The starting design was a 120-residue nanobody that sat against the loops and strands of a cupin from Bacillota, making most of its contacts through CDR3.

Target sequence: MKKFVFKDYFHEPEGKISKRMLSKSDNVIAFVLNIAKGEILPGHTHLTSTLFLQVMEGNAKVITDGNETSLQVGELMQVEGPESLQVINCGEEVLRLFVTISPMGSEAFATDANV

Starting design: EVQLVESGGGLVKPGGSLRLSCAASGFISDIDVMAWFRQAPGKEREFVSAIRRDGSTYYADSVKGRFTISRDNAKNSLYLQMNSLRAEDTAVYYCAAAKPTILMPEILYWGQGTLVTVSS

The predicted pose of the binder on its target:
């Protein structure tokens, strides 16, 4: 059993986006994305996995296969692998997202990043 | 660079079979997932099937039981065996390869497509 405190993974993006891994395994990866005000996570897929996306702080505009929806604190989205996913920070503060992806895709993705 | 070249499209009668191939070349050592998509006239491109390097397969509901995806990792080739073809399977079929990045799990590279026409 491991306990995590989300705030320990809230990182101020040095540029646009910071990714902080909580856990990494073949069955599931879990991480926090920190997206600077006005920045965008570009459209992408995770063809062989299922993704859950939860807003912990801020407000997101989420685009899946061209369909736009808002996502805010207390809301969760499930995204299937073939669906294109784009996330826009439409709020006034850093957008903090908790993301799980199951199963793990590439190990190259499952690392900390600051871009 | 990733280069993807599809082949095997053509005209086939309903109930018939066709086998598509896709050859991958270039900087492909980090590609784990390869896939087939299709686009019918006037419609959006849609997912058909995907396969990982370890052989795990994934199918859209509309093709399960009729289509079989496979790959040859040594030849960097992807295949789609299409059986029990229907008129609604008529589309341009695209090979796709997924490259992981640090920030995004997958950036897709696309072939030029091969036309499959299912008609009497």
């Amino acid at each position: 059993m491991k306990k995590f405190v989300f705030k320990d993974y809230f990182h101020e993006p040095e540029g646009k986006i910071s990714k902080r891994m909580l856990s990494k395994s073949d069955n599931v990866i879990a991480f926090v994305l920190n997206i600077a005000k006005g920045e965008i996570l570009p459209g992408h897929t995770h063809l062989t996995s299922t993704l859950f996306l939860q807003v912990m702080e801020g407000n997101a505009k989420v685009i899946t296969d061209g369909n736009e929806t808002s996502l805010q604190v207390g809301e969760l989205m499930q995204v299937e692998g073939p669906e294109s996913l784009q996330v826009i920070n439409c709020g006034e503060e850093v957008l903090r997202l908790f993301v799980t992806i199951s199963p793990m895709g590439s190990e190259a993705f499952a690392t900390d990043a600051n871009v | 660079e990733v280069q993807l070249v599809e082949s095997g499209g053509g005209l086939v009668k309903p109930g018939g079979s066709l086998r598509l191939s896709c050859a991958a070349s270039g900087f492909i050592s980090d590609i784990d997932v390869m896939a087939w998509f299709r686009q019918a006239p006037g419609k959006e491109r849609e997912f058909v099937s995907a396969i990982r390097r370890d052989g795990s397969t994934y199918y859209a509901d509309s093709v399960k039981g009729r289509f079989t995806i496979s790959r040859d990792n040594a030849k960097n080739s992807l295949y789609l065996q299409m059986n029990s073809l229907r008129a609604e399977d008529t589309a341009v079929y695209y090979c796709a390869a997924a490259k992981p990045t640090i920030l995004m799990p997958e950036i897709l590279y696309w072939g030029q497509g091969t036309l499959v026409t299912v008609s009497s």

Numbering runs sequentially along each chain and follows no antibody scheme. In the binder's CDR3, Pro100 and the stretch from Ile102 to Glu106 lay across the target's Leu41 to Leu47 loop, its strand around Ile17 and Lys19, and its C-terminal segment. Binder Val33, Phe37, Arg52 and Tyr58 gathered around target Leu47 and Thr48, while binder Phe47 rested on target Pro82. All structures and outcomes here came from prediction, and real binding may differ.

The first mutant carried Pro100Leu in CDR3. Its predicted binding fell far behind that of the parent, meaning the best design so far, here the starting one. Binder Pro100 had rested on target Ser106, and with leucine there the nanobody could not be placed with confidence. Proline restricts the backbone, so this version of the loop may have relied on it for shape.

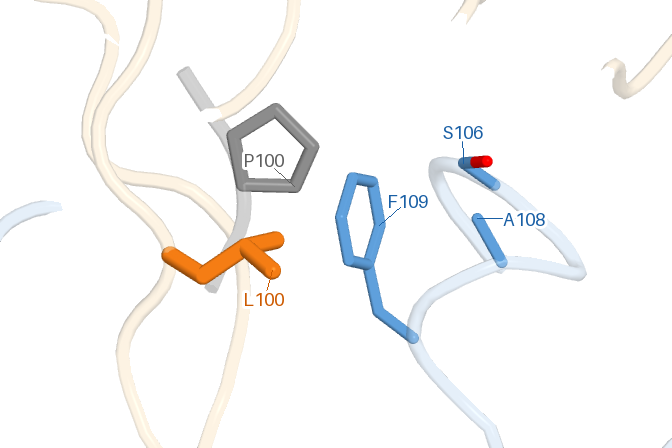
Pro100Leu near target Ser106, Ala108 and Phe109, with the old side chain in gray, the new one in orange and target residues in blue. In every panel, a dashed line is a polar contact in that particular model; the text goes by what most predictions agree on, which may be fewer bonds.

With Thr101Ala and Ile102Tyr swapped in together, the nanobody ended up a far weaker binder in the prediction. Binder Thr101 had only grazed target Ala108 and Phe109, while Ile102 had packed against target Ala113 and hydrogen-bonded through its backbone to target Lys19. No reliable complex emerged. The tyrosine ring may have been too bulky, but its effect could not be separated from that of the alanine.

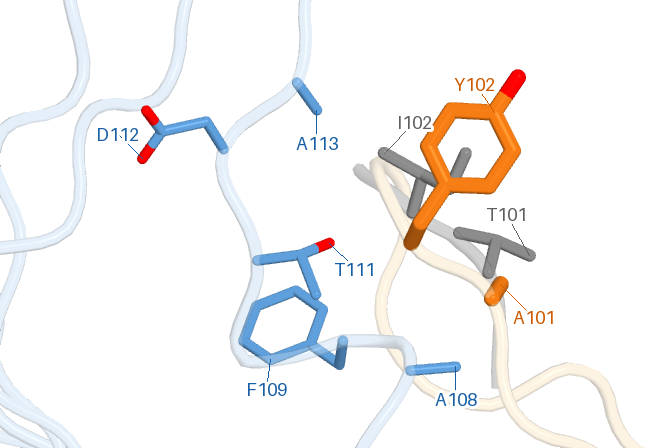
Thr101Ala and Ile102Tyr beside target Ala108, Phe109, Thr111, Asp112 and Ala113.

Once Ile102Val was introduced alone, the modelled interaction stayed about the same, and the parent was retained. Valine, shorter by a carbon, gave up the packing on target Ala113 but kept the backbone hydrogen bond to target Lys19. This suggested that the tip of the isoleucine contributed little and that a smaller beta-branched residue could hold the backbone equally well.

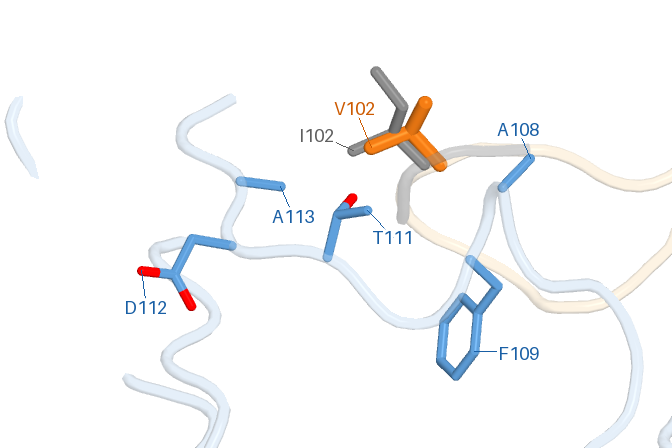
Ile102Val with target Ala108, Phe109, Thr111, Asp112 and Ala113.

Computed binding by the Met104Ser mutant trailed the parent's by a wide margin. Binder Met104, in the middle of CDR3, had lain against target Pro42 and His44, and the mutant found no convincing position on the target. A short, polar serine probably could not replace the long, nonpolar surface that methionine offered to those rings.

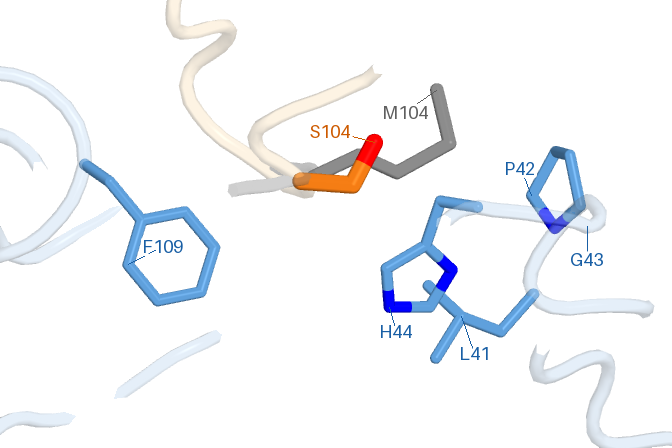
Met104Ser among target Leu41, Pro42, Gly43, His44 and Phe109.

Swapping in Pro100Gln and Ile102Asn left a much weaker predicted binder. The original residues had packed on target Ser106 and Ala113 respectively, and the mutant's placement was too uncertain to show what replaced those contacts. Both swaps traded a conformationally restricted, nonpolar residue for a flexible amide, which may have loosened the loop, though neither could be blamed individually.

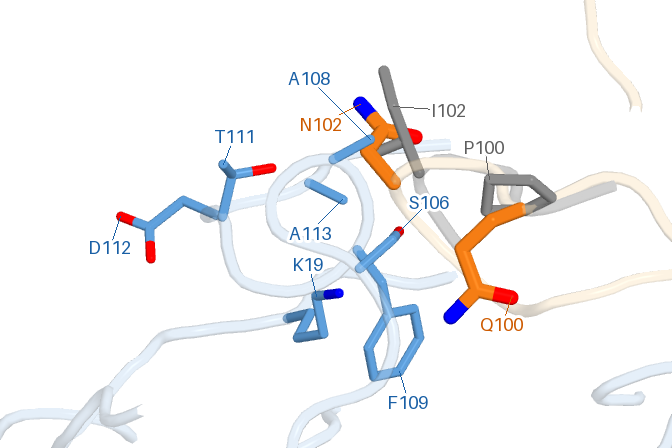
Pro100Gln and Ile102Asn near target Lys19, Ser106, Phe109 and Ala113.

Once Leu103Ile was introduced, the predicted interaction strengthened, and this mutant became the parent. Binder Leu103 had packed against a hydrophobic patch formed by target Ile17, Leu41 and Val115. Isoleucine stayed on Ile17 and Val115 but left Leu41, which binder Met104 then picked up. Moving the branch point closer to the backbone seemed to let the neighbouring side chains share the patch more comfortably.

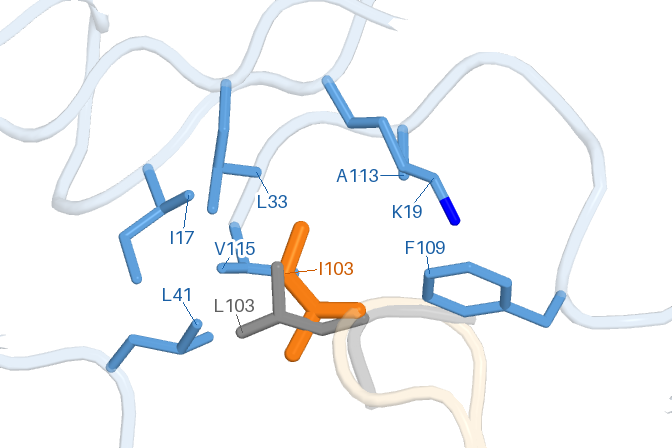
Leu103Ile facing target Ile17, Lys19, Leu33, Leu41 and Val115.

Binding by the mutant with Ile102Val and Glu106Leu was predicted to lag far behind the new parent's. Binder Glu106 had packed along target Thr45, His46 and Leu47, hydrogen-bonding to Thr45 and to the backbone of His46 and Leu47. The mutant gave no trustworthy arrangement. Because Ile102Val had been neutral in the starting design, Glu106Leu was the likelier cause: a carboxylate can accept hydrogen bonds from a loop's backbone amides, whereas a leucine side chain cannot.

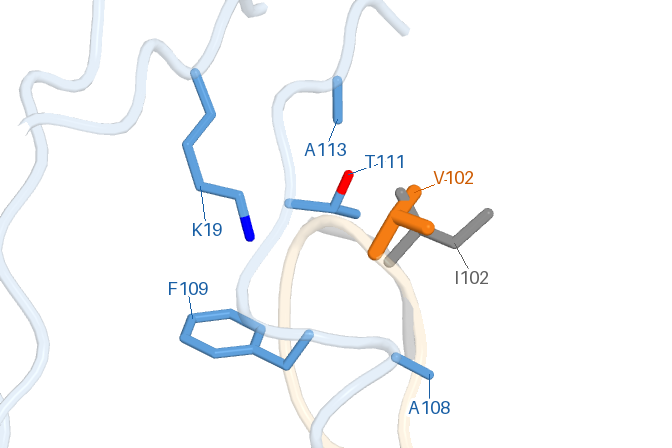
Ile102Val near target Lys19, Ala108, Phe109, Thr111 and Ala113.

With Pro100Ser swapped in, the nanobody came out a far weaker binder in the model. The proline had still been lying on target Ser106, and without it the binding mode was unresolved. Serine is small, so crowding was an unlikely explanation. As with leucine earlier, the loop in its current form appeared to need the proline's restraint.

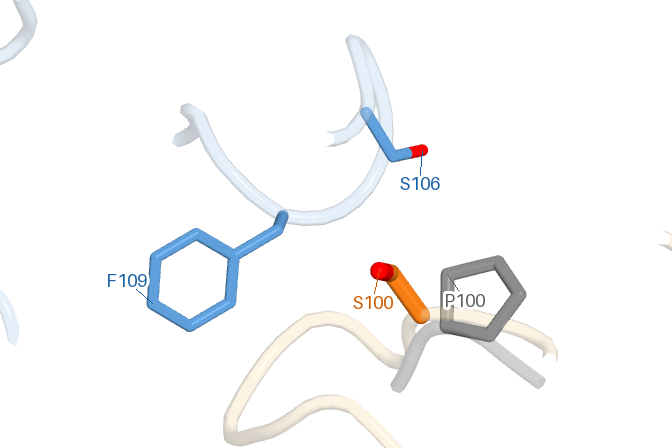
Pro100Ser next to target Ser106 and Phe109.

Once Arg52Tyr in CDR2 and Thr101Val in CDR3 were introduced, the computed interaction weakened sharply. Binder Arg52 had packed on target Thr48 and hydrogen-bonded both to it and to the backbone of the target's own Met104. Binder Thr101 had merely brushed target Ala108 and Phe109. The mutant could not be reliably positioned, and although the arginine had more contacts to lose, the pair did not isolate its role.

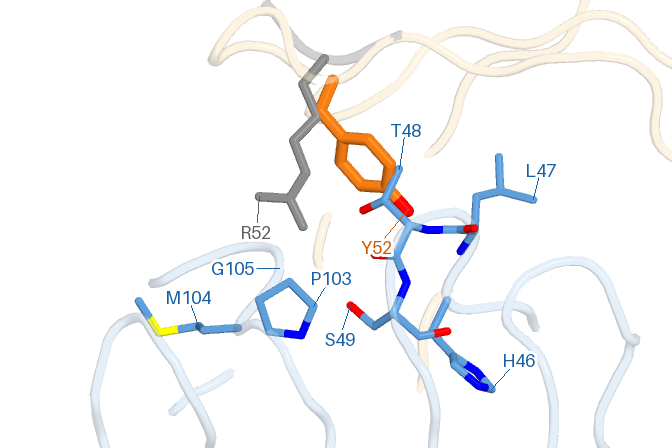
Arg52Tyr laid onto the earlier design's pose, with target Leu47, Thr48, Ser49, Met104 and Gly105.

Predicted binding by the mutant with Thr101Leu and Pro105Gly surpassed the parent's, and both swaps were carried forward. Binder Leu101 made no lasting contact with the target. Binder Pro105 had packed on target His44, His46, Ile101 and Phe109, whereas glycine only skimmed His44, Thr45, His46 and Phe109. Elsewhere, binder Ile103 gained packing on target Ala113. The thinner contacts at the swapped positions did not explain the improvement. Glycine may have let the loop settle differently, but neither swap was tested alone.

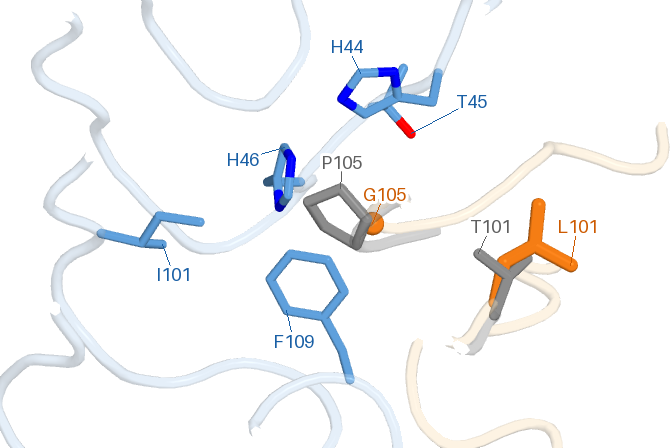
Thr101Leu and Pro105Gly with target His44, Thr45, His46, Ile101 and Phe109.

When Pro100Leu was swapped into this parent, the nanobody ended up a stronger predicted binder, and the swap was kept. Binder Pro100 had by then been scarcely in contact with target Ser106, while leucine reached the nonpolar Ala108 and Phe109 in a target helix. Binder Met104 also gained backbone hydrogen bonds to target His44 and His46, and binder Ile107 came to rest on His44. The same swap had been very damaging in the starting design, so the intervening changes at positions 101, 103 and 105 had presumably altered what the loop could accommodate.

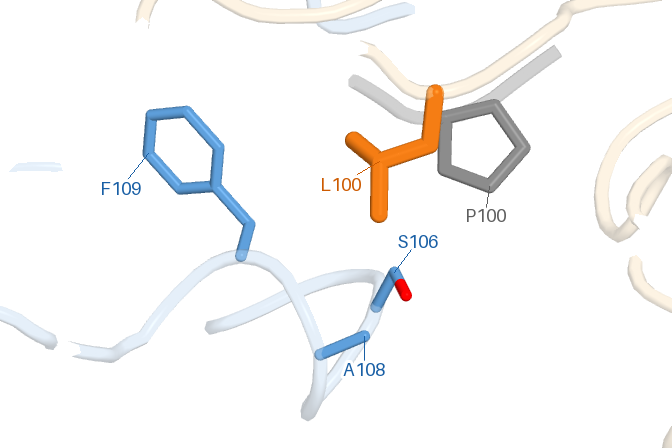
Pro100Leu alongside target Ser106, Ala108 and Phe109.

Once Arg52Tyr was introduced by itself, the modelled interaction weakened greatly. In this parent, the arginine had packed on target Thr48 and Gly105 and hydrogen-bonded to that glycine's backbone. Tyrosine kept the packing, added target Ser106 and formed its hydrogen bond with Thr48 instead. However, binder Val33 lost target Leu47 and Thr48, and binder Phe47 lost target Pro82. The rigid ring seemed to make its local contacts at the cost of lifting the neighbouring CDR1 and framework surface away.

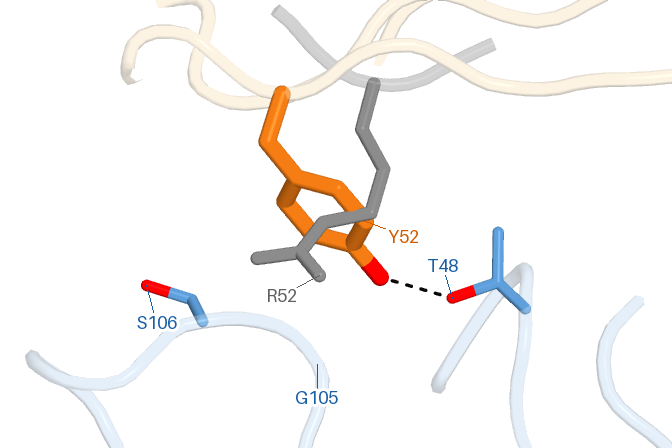
Arg52Tyr beside target Thr48, Gly105 and Ser106.

Expected binding by the Ile103Phe mutant trailed that of the parent. Binder Ile103 had packed on target Ile17, Ser18, Ala113 and Val115. Phenylalanine exchanged Ser18 for target Lys19 and Leu41 and made a backbone hydrogen bond to Lys19, while binder Leu100 gained target Ser106. In return, binder Ile102 lost its own backbone bond to Lys19, and binder Ile107 left target His44. The larger side chain probably shifted the loop enough to disturb its neighbours.

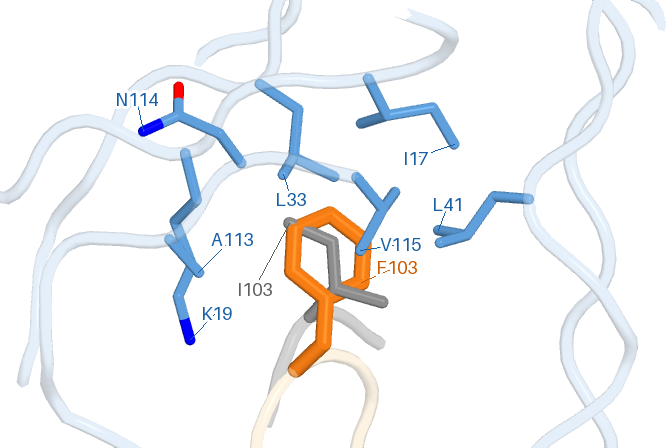
Ile103Phe among target Ile17, Lys19, Leu41, Ala113 and Val115.

Swapping in Ile103Leu, which restored the starting residue, gave a weaker binder in the prediction. Leucine kept target Ile17, Ala113 and Val115 but lost Ser18, and binder Met104 lost its backbone hydrogen bond to target His46. Isoleucine had now outperformed leucine in two different versions of the loop. Since they are the same size, the preference appeared to be one of shape.

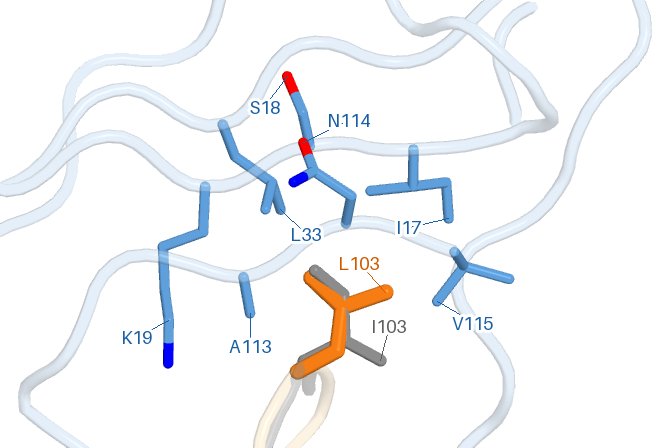
Ile103Leu with target Ile17, Ser18, Lys19, Ala113 and Val115.

Once Ala98Gln was introduced near the start of CDR3, the predicted interaction became much weaker. Binder Ala98 had made only glancing contact with target Leu47. Glutamine packed on it and hydrogen-bonded to target Thr45 and its backbone. Binder Phe47 also reached target Leu47, and binder Arg52 bonded to the backbone of target Met104. Yet binder Ile103 lost target Ser18, binder Met104 lost its backbone bond to target His46, and binder Glu106 no longer packed on Thr45. The glutamine may have intruded where Glu106 was already well seated.

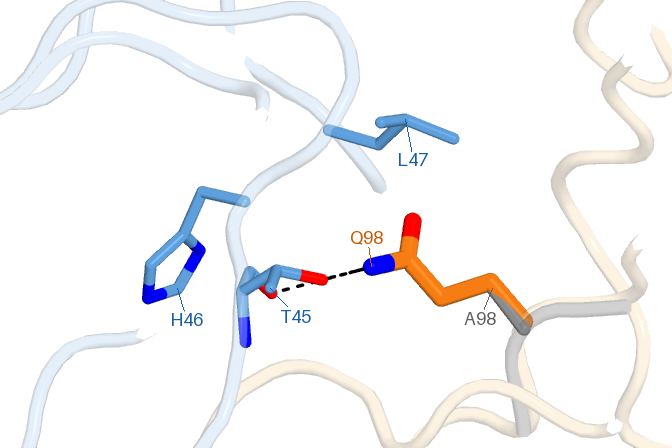
Ala98Gln next to target Thr45, His46 and Leu47.

Computed binding by the mutant with Tyr58Trp and Gly105Ala fell far short of the parent's. Binder Tyr58, in CDR2, had packed on target Thr48, and binder Gly105 had lightly touched target His44, Thr45, His46 and Phe109. No dependable complex was obtained. The larger indole might have crowded Thr48, or alanine might have disfavored a backbone turn open to glycine, but the two possibilities could not be told apart.

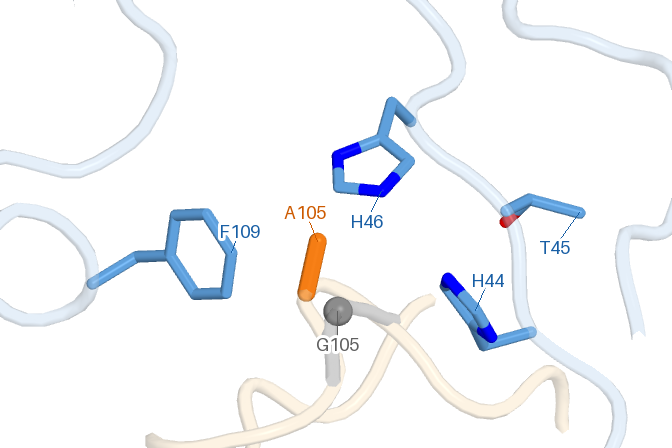
Gly105Ala near target His44, Thr45, His46 and Phe109.

The best design overall carried Pro100Leu, Thr101Leu, Leu103Ile and Pro105Gly. It was predicted to bind far better than the starting design, with moderate confidence in the modelled interface.

Final design: EVQLVESGGGLVKPGGSLRLSCAASGFISDIDVMAWFRQAPGKEREFVSAIRRDGSTYYADSVKGRFTISRDNAKNSLYLQMNSLRAEDTAVYYCAAAKLLIIMGEILYWGQGTLVTVSS

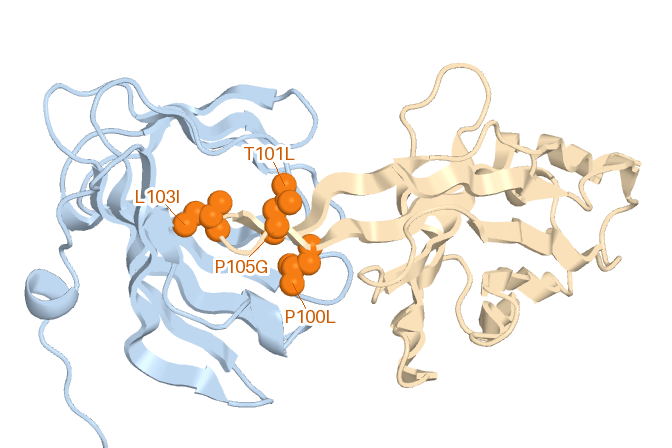
The whole final complex, with the target in pale blue, the binder in pale orange and the side chains that differ from the start as orange spheres.

Against this target, the predictions favored a largely hydrophobic CDR3 whose backbone could hydrogen-bond to target Lys19, His44 and His46. At binder position 103 they preferred isoleucine to leucine or phenylalanine on the patch around target Ile17 and Val115. They favored a long nonpolar methionine at 104, against target Leu41, Pro42 and His44, and apparently glutamate at 106, bonded to the target's Thr45 to Leu47 loop. Position 102 accepted isoleucine or valine in the starting design. Leucine at 100, on target Ala108 and Phe109, helped only in the loop that already held Leu101, Ile103 and Gly105.

Outside CDR3, the predictions favored arginine at binder position 52, with Val33, Phe37 and Tyr58 seated around target Leu47 and Thr48 and binder Phe47 on target Pro82. They disfavored a small polar residue at 104, replacing Pro100 while Thr101 and Pro105 remained, and bulkier side chains such as Tyr52, Gln98 and Phe103, which made new contacts of their own while established ones nearby were lost.